The target is the large ribosomal subunit protein uL29c from brown algae (Phaeophyceae): MSLPKIDEITMLTQGELEDEILNVKKELFRLRLRRGTKQSFKSHQIKHSKHRLAQLLMIKNSQK

The starting binder is a nanobody: QVQLQESGGGSVQAGGSLKLSCAASGRTSGIRTMGWFRQAPGQDREFVATIRRNGVTMYADSVKGRFTISRDNAKNTGYLQMNSLKPEDTAVYYCAARPFYIGFGPDEIDYWGQGTQVTVSS

Folding the sequences together gives this model.
Amino acid sequence: MSLPKIDEITMLTQGELEDEILNVKKELFRLRLRRGTKQSFKSHQIKHSKHRLAQLLMIKNSQK
Amino acid sequence: QVQLQESGGGSVQAGGSLKLSCAASGRTSGIRTMGWFRQAPGQDREFVATIRRNGVTMYADSVKGRFTISRDNAKNTGYLQMNSLKPEDTAVYYCAARPFYIGFGPDEIDYWGQGTQVTVSS
Repeated sequence: MSLPKIDEITMLTQGELEDEILNVKKELFRLRLRRGTKQSFKSHQIKHSKHRLAQLLMIKNSQK
Repeated sequence: QVQLQESGGGSVQAGGSLKLSCAASGRTSGIRTMGWFRQAPGQDREFVATIRRNGVTMYADSVKGRFTISRDNAKNTGYLQMNSLKPEDTAVYYCAARPFYIGFGPDEIDYWGQGTQVTVSS
């Protein structure tokens, strides 16, 4: 599984960055809910999404 | 639950043009990025182009200047205009979509179409 390059994140507009942060947070919530309900689940998806969120927040903080 | 349906594929002589369409249905309001991949026989699926909900585009080097991606958000439909087609453009073209702005590798795609055949003869 490949992670996005930091260049892709820095090319987002401010609105896109905020929307993406919210959307990744929603995805983390959905993945955690699936784990608790014993539905189909791939554990690396949570790790990937946490990393994506950290990258997005890092860029958000550096731009403001 | 998003379904993607491609159309517009077919056969054309080199130098010709085709326009592919991808109609999205289901929970389409969450789609942030739409795009196209293609796969020739015996090859891996290859990125062609992407378009974000706000119209920002990215193209593979092999198609820049010849292909144009667009989307109609009101119709939940994406388009790929393919001009100056070459025999090496022959492939099954797949529509792809995801609910995120970044990350459009083939292993990151959330929704795929069934594919439409494009054949370019010399």

The site is mostly helical, with acidic residues (Glu8, Glu16, Asp19, Glu20, Glu27) set among hydrophobic ones (Ile9, Met11, Leu12, Val24, Leu56), and it extends to the target's N-terminus. Both chains are numbered sequentially, without an antibody numbering scheme. All structures and binding changes here are computed, not measured.

Each mutant carries one or more replacements in the binder and is compared with the incumbent, the best design so far. The starting nanobody is the first incumbent.

## Phe100Thr + Glu108Asp

Is Phe100Thr + Glu108Asp an upgrade? Prediction: no, a downgrade.

In the incumbent's CDR3, Phe100 lies against target Glu20, Asn23, Val24 and Glu27, while Glu108 forms a salt bridge with target Arg52. Both new side chains are smaller and may fall short, but the mutant has no reliable pose and neither replacement can be singled out.

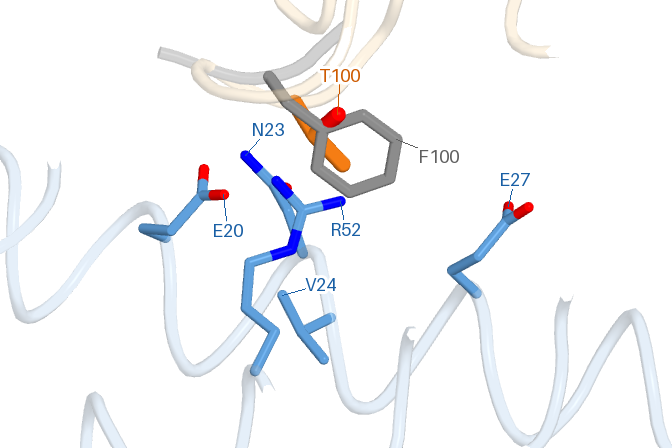
Phe100Thr near target Glu20, Asn23, Val24 and Glu27, with the old side chain gray, the new one orange and target residues blue. These views use one predicted model apiece and draw its polar contacts as dashes; a bond that most other predictions lack is treated as absent in the text.

## Tyr101Pro

Is Tyr101Pro worse at binding than the incumbent? Prediction: yes, it is worse.

Tyr101, also in CDR3, packs against target Leu12, Glu16, Asp19 and Glu20. It hydrogen-bonds to Asp19 and, through its backbone, to Glu20. Proline has neither the aromatic ring nor a backbone NH, which may be why no convincing pose emerges.

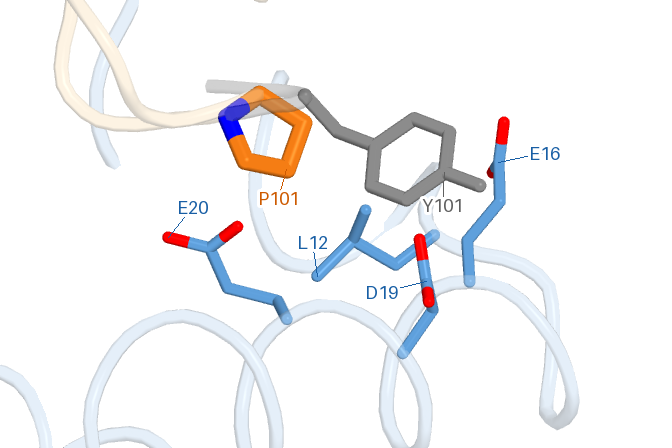
Tyr101Pro with target Leu12, Glu16, Asp19 and Glu20.

## Tyr101Lys

Where does Tyr101Lys stand relative to the incumbent? Prediction: behind it.

Lysine might seem a natural partner for the target's acids, yet its placement is uncertain. A flexible, charged chain is probably a poor substitute for a broad ring resting on target Leu12.

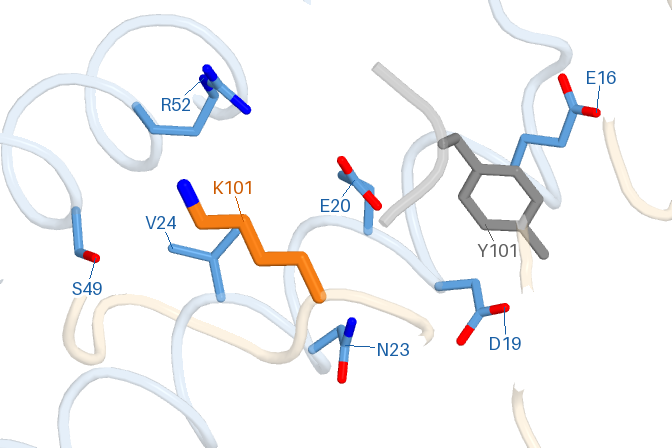
Tyr101Lys laid onto the earlier pose, near target Glu16, Asp19 and Glu20.

## Ile102Leu

Does Ile102Leu improve binding? Prediction: no, it is about the same.

Ile102 in CDR3 touches target Pro4, Glu8, Ile9 and Leu12, with a backbone hydrogen bond to Glu20. Leucine keeps all of this except Pro4, suggesting that the patch accepts another hydrophobic side chain of equal size. The incumbent keeps isoleucine.

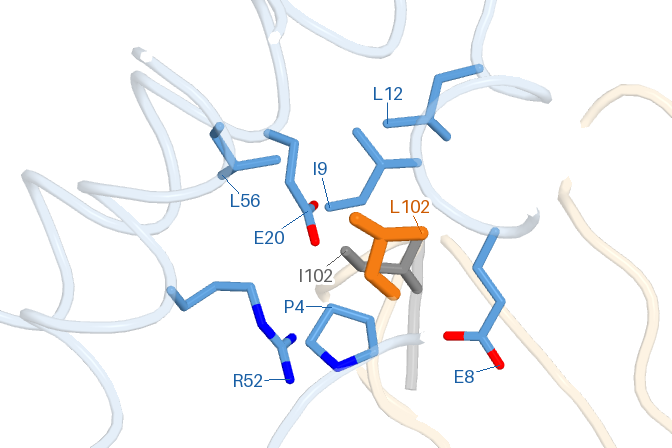
Ile102Leu with target Pro4, Glu8, Ile9 and Leu12.

## Phe100Arg

Should Phe100Arg be avoided? Prediction: yes, binding drops.

Arginine could in principle pair with target Glu20 or Glu27, but the mutant finds no dependable pose. The phenyl ring's packing across Val24 and its neighbors seems more useful than a complementary charge.

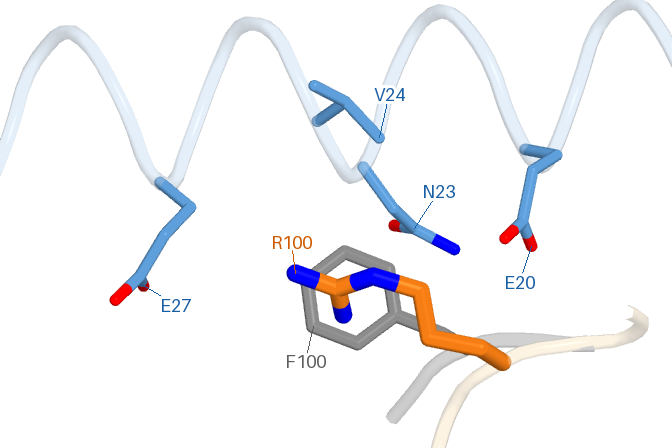
Phe100Arg with target Glu20, Asn23, Val24 and Glu27.

## Phe100Asp + Ile102Val

Is Phe100Asp + Ile102Val an upgrade? Prediction: no, a step down.

Aspartate puts a negative charge where the ring met target Glu20 and Glu27, and valine offers less surface to Ile9 and Leu12. Either could hurt, and the pose is too uncertain to say more.

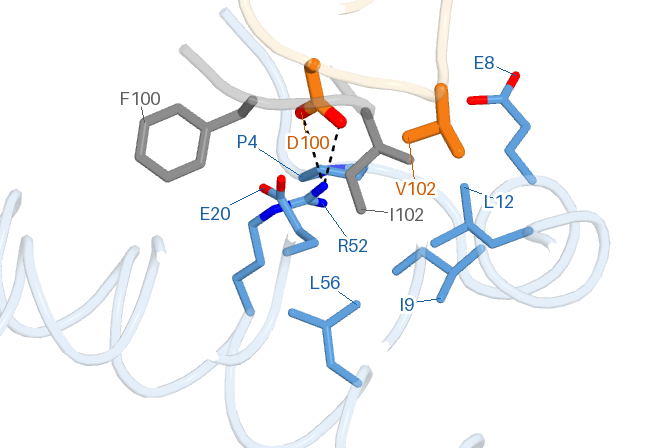
Ile102Val and Phe100Asp, with target residues including Ile9, Leu12 and Glu20.

## Arg52Lys

Does Arg52Lys bind worse than the incumbent? Prediction: no, it binds better.

The binder's own Arg52, in CDR2, forms a salt bridge with target Glu16. Lysine pairs with Glu8 instead. Binder Asn54 now packs on Glu16, and Ile102 gains contact with target Lys5 and Glu20. Binder Arg98 is no longer close to the like-charged target Arg52, though Tyr101 loses its hydrogen bond to Asp19.

The slimmer cation may let the loops settle more snugly. This mutant becomes the incumbent.

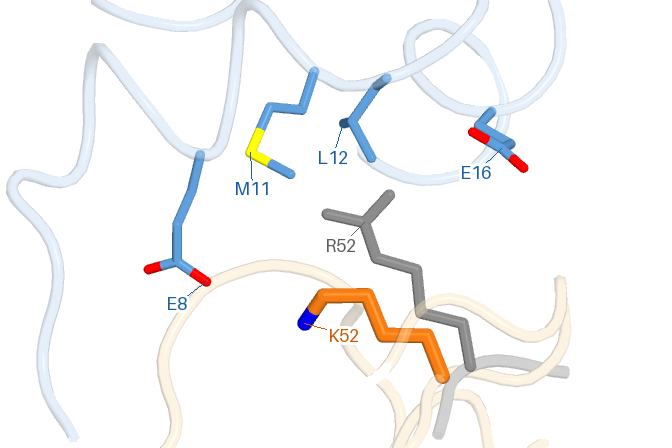
Arg52Lys with target Glu8, Met11, Leu12 and Glu16.

## Pro99Lys

How does Pro99Lys compare with the incumbent? Prediction: it comes out ahead.

This CDR3 position keeps its backbone hydrogen bond to target Asn23, and Tyr101 regains its bond to Asp19. However, the new lysine sits near target Arg30, and binder Arg98 is again near target Arg52, both like-charge pairings. The contacts don't clearly explain the gain, although removing proline may relax the loop. Lys99 joins Lys52 in the incumbent.

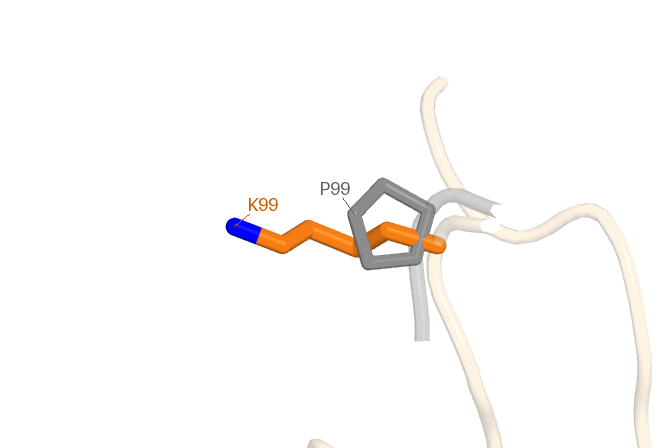
Pro99Lys, with no target residue close enough to be drawn.

## Lys52Arg + Phe100Ser

Is Lys52Arg + Phe100Ser an improvement? Prediction: no, a regression.

Binder Lys52 only grazes target Glu8 in this incumbent, and arginine returns to the Glu16 salt bridge. Serine hydrogen-bonds to target Glu20 but gives up the ring's packing. Binder Arg53 gains a salt bridge to Asp19, while Ile102 loses its backbone bond to Glu20. The new polar contacts apparently don't cover the losses, and either replacement could be responsible.

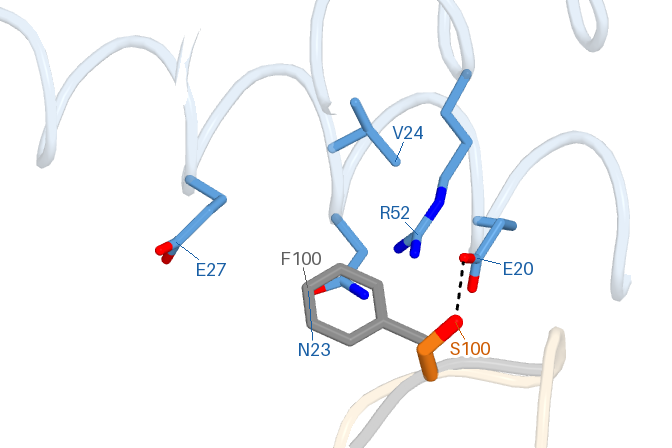
Phe100Ser with target Glu20, Asn23, Val24 and Glu27.

## Ile102Gln

Should Ile102Gln be avoided? Prediction: yes, binding weakens.

Glutamine hydrogen-bonds to target Gln55 and the backbone of Lys5, but leaves Leu12 and Glu20. The pose shifts, pulling Phe100 off target Glu20 and Tyr101 off Glu16. A hydrophobic residue here appears to hold its CDR3 neighbors in position.

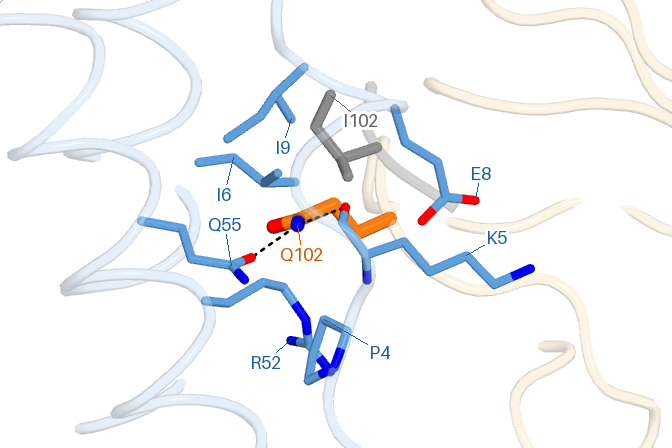
Ile102Gln with target Pro4, Lys5, Ile9 and Gln55.

## Lys52Arg

Is Lys52Arg on its own an upgrade? Prediction: no, a downgrade.

Arginine recovers the salt bridge to target Glu16, and binder Glu108 pairs with target Arg52. Packing suffers, though: binder Asn54 loses it with Glu16, Met58 with Leu3, and Ile102 with Lys5. Since Lys52 hardly touches Glu8 here, its advantage may lie in the surrounding fit it allows.

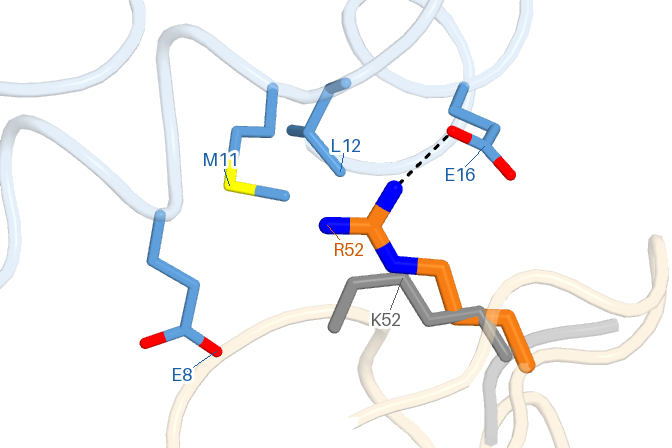
Lys52Arg with target Glu8, Met11, Leu12 and Glu16.

## Asn54Ser + Gly105Glu

Is Asn54Ser + Gly105Glu a worse binder than the incumbent? Prediction: no, it is far better.

In CDR2, serine keeps asparagine's packing and hydrogen bond with target Glu16 and adds a backbone hydrogen bond. In CDR3, where glycine only brushed target Met1, glutamate packs against it and hydrogen-bonds to its backbone. Binder Phe104 also reaches Met1, Met58 meets Met11, and Arg53 forms a salt bridge with Asp19.

The small serine may let CDR2 sit closer while the long glutamate secures the target's N-terminus, but their contributions can't be separated. Both enter the incumbent, where Lys52 again forms a salt bridge with target Glu8.

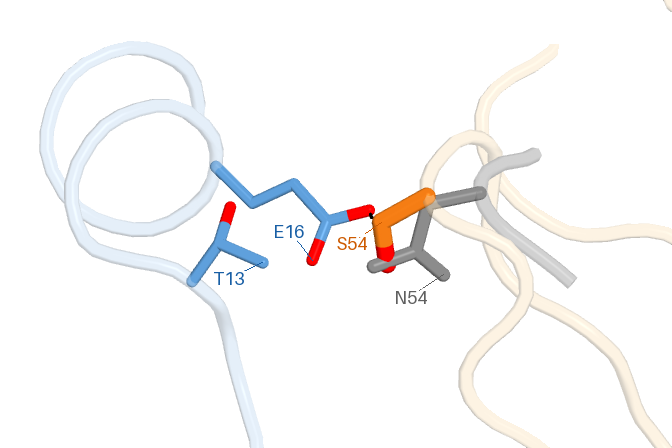
Asn54Ser with target Thr13 and Glu16.

## Tyr101Trp + Glu105Asp

Where does Tyr101Trp + Glu105Asp stand against the incumbent? Prediction: far behind.

Tryptophan reproduces tyrosine's contacts, while the shorter aspartate loses the hydrogen bond to target Met1 and only skims it. In CDR2, the Arg53 salt bridge and Ser54 backbone bond disappear. Aspartate's limited reach is a plausible cause, but the bulkier ring could also disturb the fit.

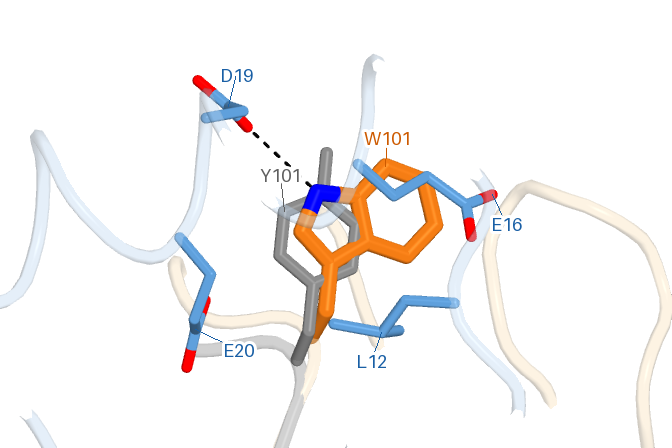
Tyr101Trp with target Leu12, Glu16, Asp19 and Glu20.

## Arg32Glu + Ile102His

Does Arg32Glu + Ile102His improve binding? Prediction: no, it is a large regression.

Arg32 in CDR1 forms a salt bridge with target Asp19, which glutamate would be expected to repel. Histidine brings a polar ring to the position facing target Ile9 and Leu12. Both are plausible liabilities, and there is no trustworthy pose to inspect.

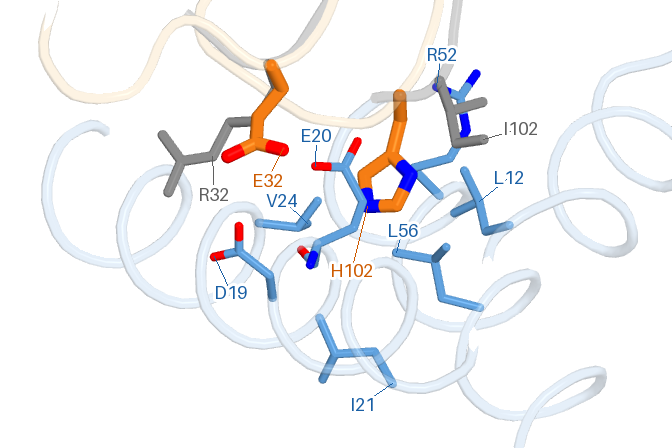
Ile102His and Arg32Glu laid onto the earlier pose, with target residues including Leu12, Asp19 and Glu20.

## Thr33Pro + Lys52Arg

Should Thr33Pro + Lys52Arg be avoided? Prediction: yes, binding drops sharply.

Arginine trades target Glu8 for Glu16 and the backbone of Met11. The binder's Arg53 salt bridge and Ser54 backbone bond are lost, and framework Phe47 leaves target Met1. Position 33 in CDR1 has no lasting target contact with either residue, though proline could distort the loop. Arginine alone was unfavorable earlier, but may not explain this whole drop.

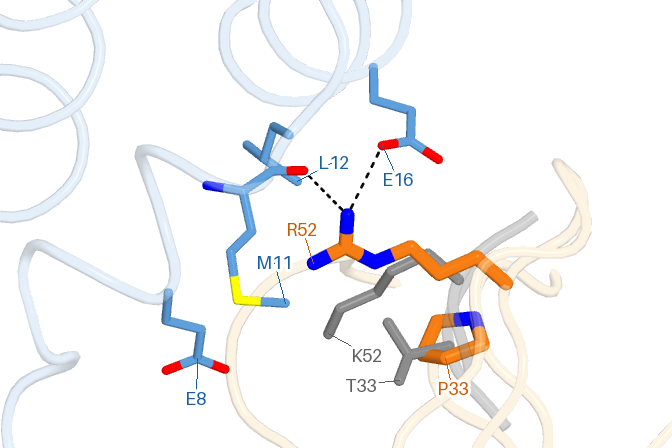
Lys52Arg and Thr33Pro, with target Glu8, Met11, Leu12 and Glu16.

## Gly103Pro

Is Gly103Pro an upgrade? Prediction: no, a major downgrade.

Gly103 in CDR3 makes a backbone hydrogen bond to target Glu8. Proline cannot donate one, and rests against target Arg52 instead. The backbone of binder Phe104 picks up Glu8, but Phe47 and Met58 lose Met1 and Arg53 loses Asp19. The loop probably needs glycine's NH, its flexibility, or both.

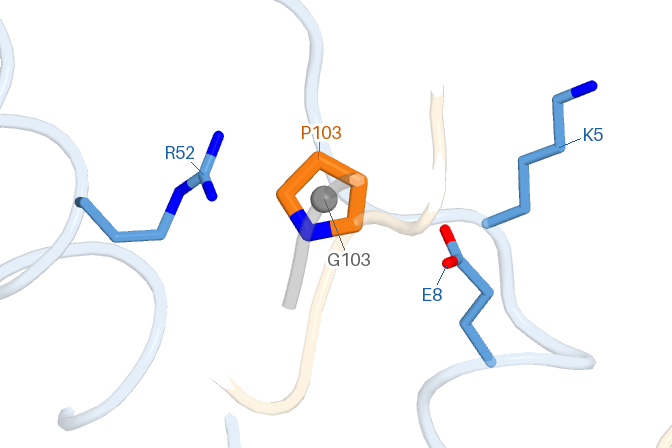
Gly103Pro with target Lys5, Glu8 and Arg52.

## Tyr101Asn

Does Tyr101Asn bind worse than the incumbent? Prediction: yes, it does.

Asparagine keeps a hydrogen bond to target Asp19 and adds one to Glu20, but no longer packs on Leu12 or Asp19. The binder's Arg53 salt bridge and Ser54 backbone bond also go. Hydrogen bonding alone seems unable to replace the ring.

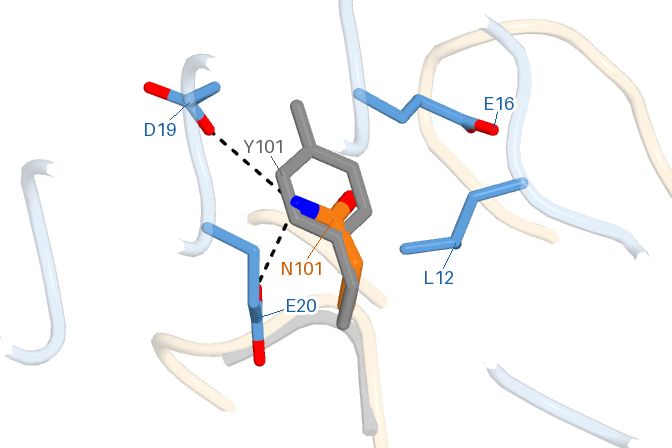
Tyr101Asn with target Leu12, Glu16, Asp19 and Glu20.

## Lys52Tyr

How does Lys52Tyr measure up to the incumbent? Prediction: it falls far behind.

Tyrosine packs on target Met11, but turns the salt bridge with Glu8 into a neutral hydrogen bond. Binder Met58 and Phe104 lose Met1, and Arg53 loses Asp19. Together with the arginine mutants, this suggests that the position suits a side chain that is both slender and positive.

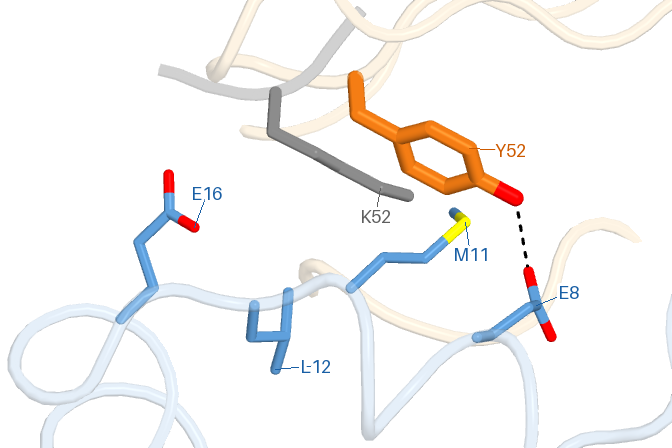
Lys52Tyr with target Glu8, Met11, Leu12 and Glu16.

## Tyr101Ile

Is Tyr101Ile an improvement? Prediction: no, a steep regression.

Isoleucine still packs on target Glu16 and Glu20 and keeps the backbone bond, but loses Leu12 and Asp19 altogether. Hydrophobicity alone appears insufficient. Asparagine's smaller predicted loss fits the idea that the Asp19 hydrogen bond matters alongside the ring's reach.

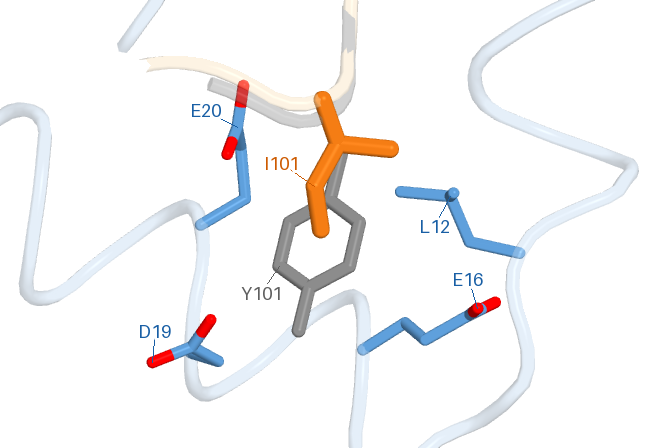
Tyr101Ile with target Leu12, Glu16, Asp19 and Glu20.

## What the target wants

The best design carries Arg52Lys + Asn54Ser + Pro99Lys + Gly105Glu. Its modelled interface is confident, and it is predicted to bind far better than the start.

Its sequence is: QVQLQESGGGSVQAGGSLKLSCAASGRTSGIRTMGWFRQAPGQDREFVATIKRSGVTMYADSVKGRFTISRDNAKNTGYLQMNSLKPEDTAVYYCAARKFYIGFEPDEIDYWGQGTQVTVSS

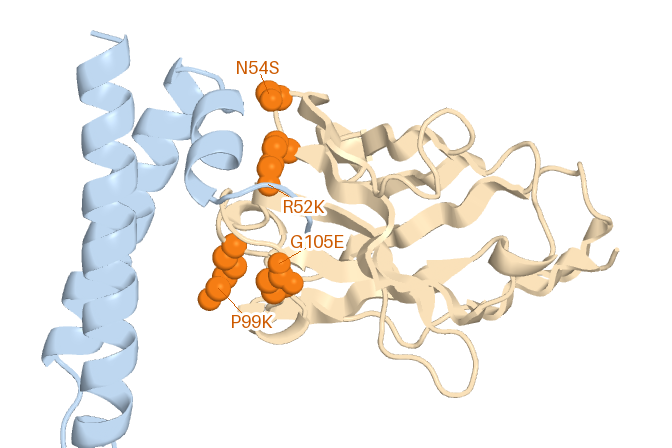
The final complex, with the target pale blue, the binder pale orange and side chains that differ from the start as orange spheres.

The predictions favor a CDR3 core that packs closely against this acidic surface: phenylalanine at 100 over target Val24, tyrosine at 101 spanning Leu12 and Asp19, and a hydrophobic residue at 102 against Ile9 and Leu12 (leucine did about as well as isoleucine). Glycine at 103 lets the backbone bond to target Glu8, and lysine is preferred to proline at 99 for reasons that remain unclear.

Around that core, they favor lysine at binder position 52, facing target Glu8, and the pairing of a small polar Ser54 at Glu16 with a long Glu105 at Met1. Binder Arg32 and Arg53 supply salt bridges to Asp19, though neither was tested alone.

The predictions argue against trading the core's packing for charges or extra hydrogen bonds, placing proline at 101 or 103, and putting arginine or tyrosine at binder position 52.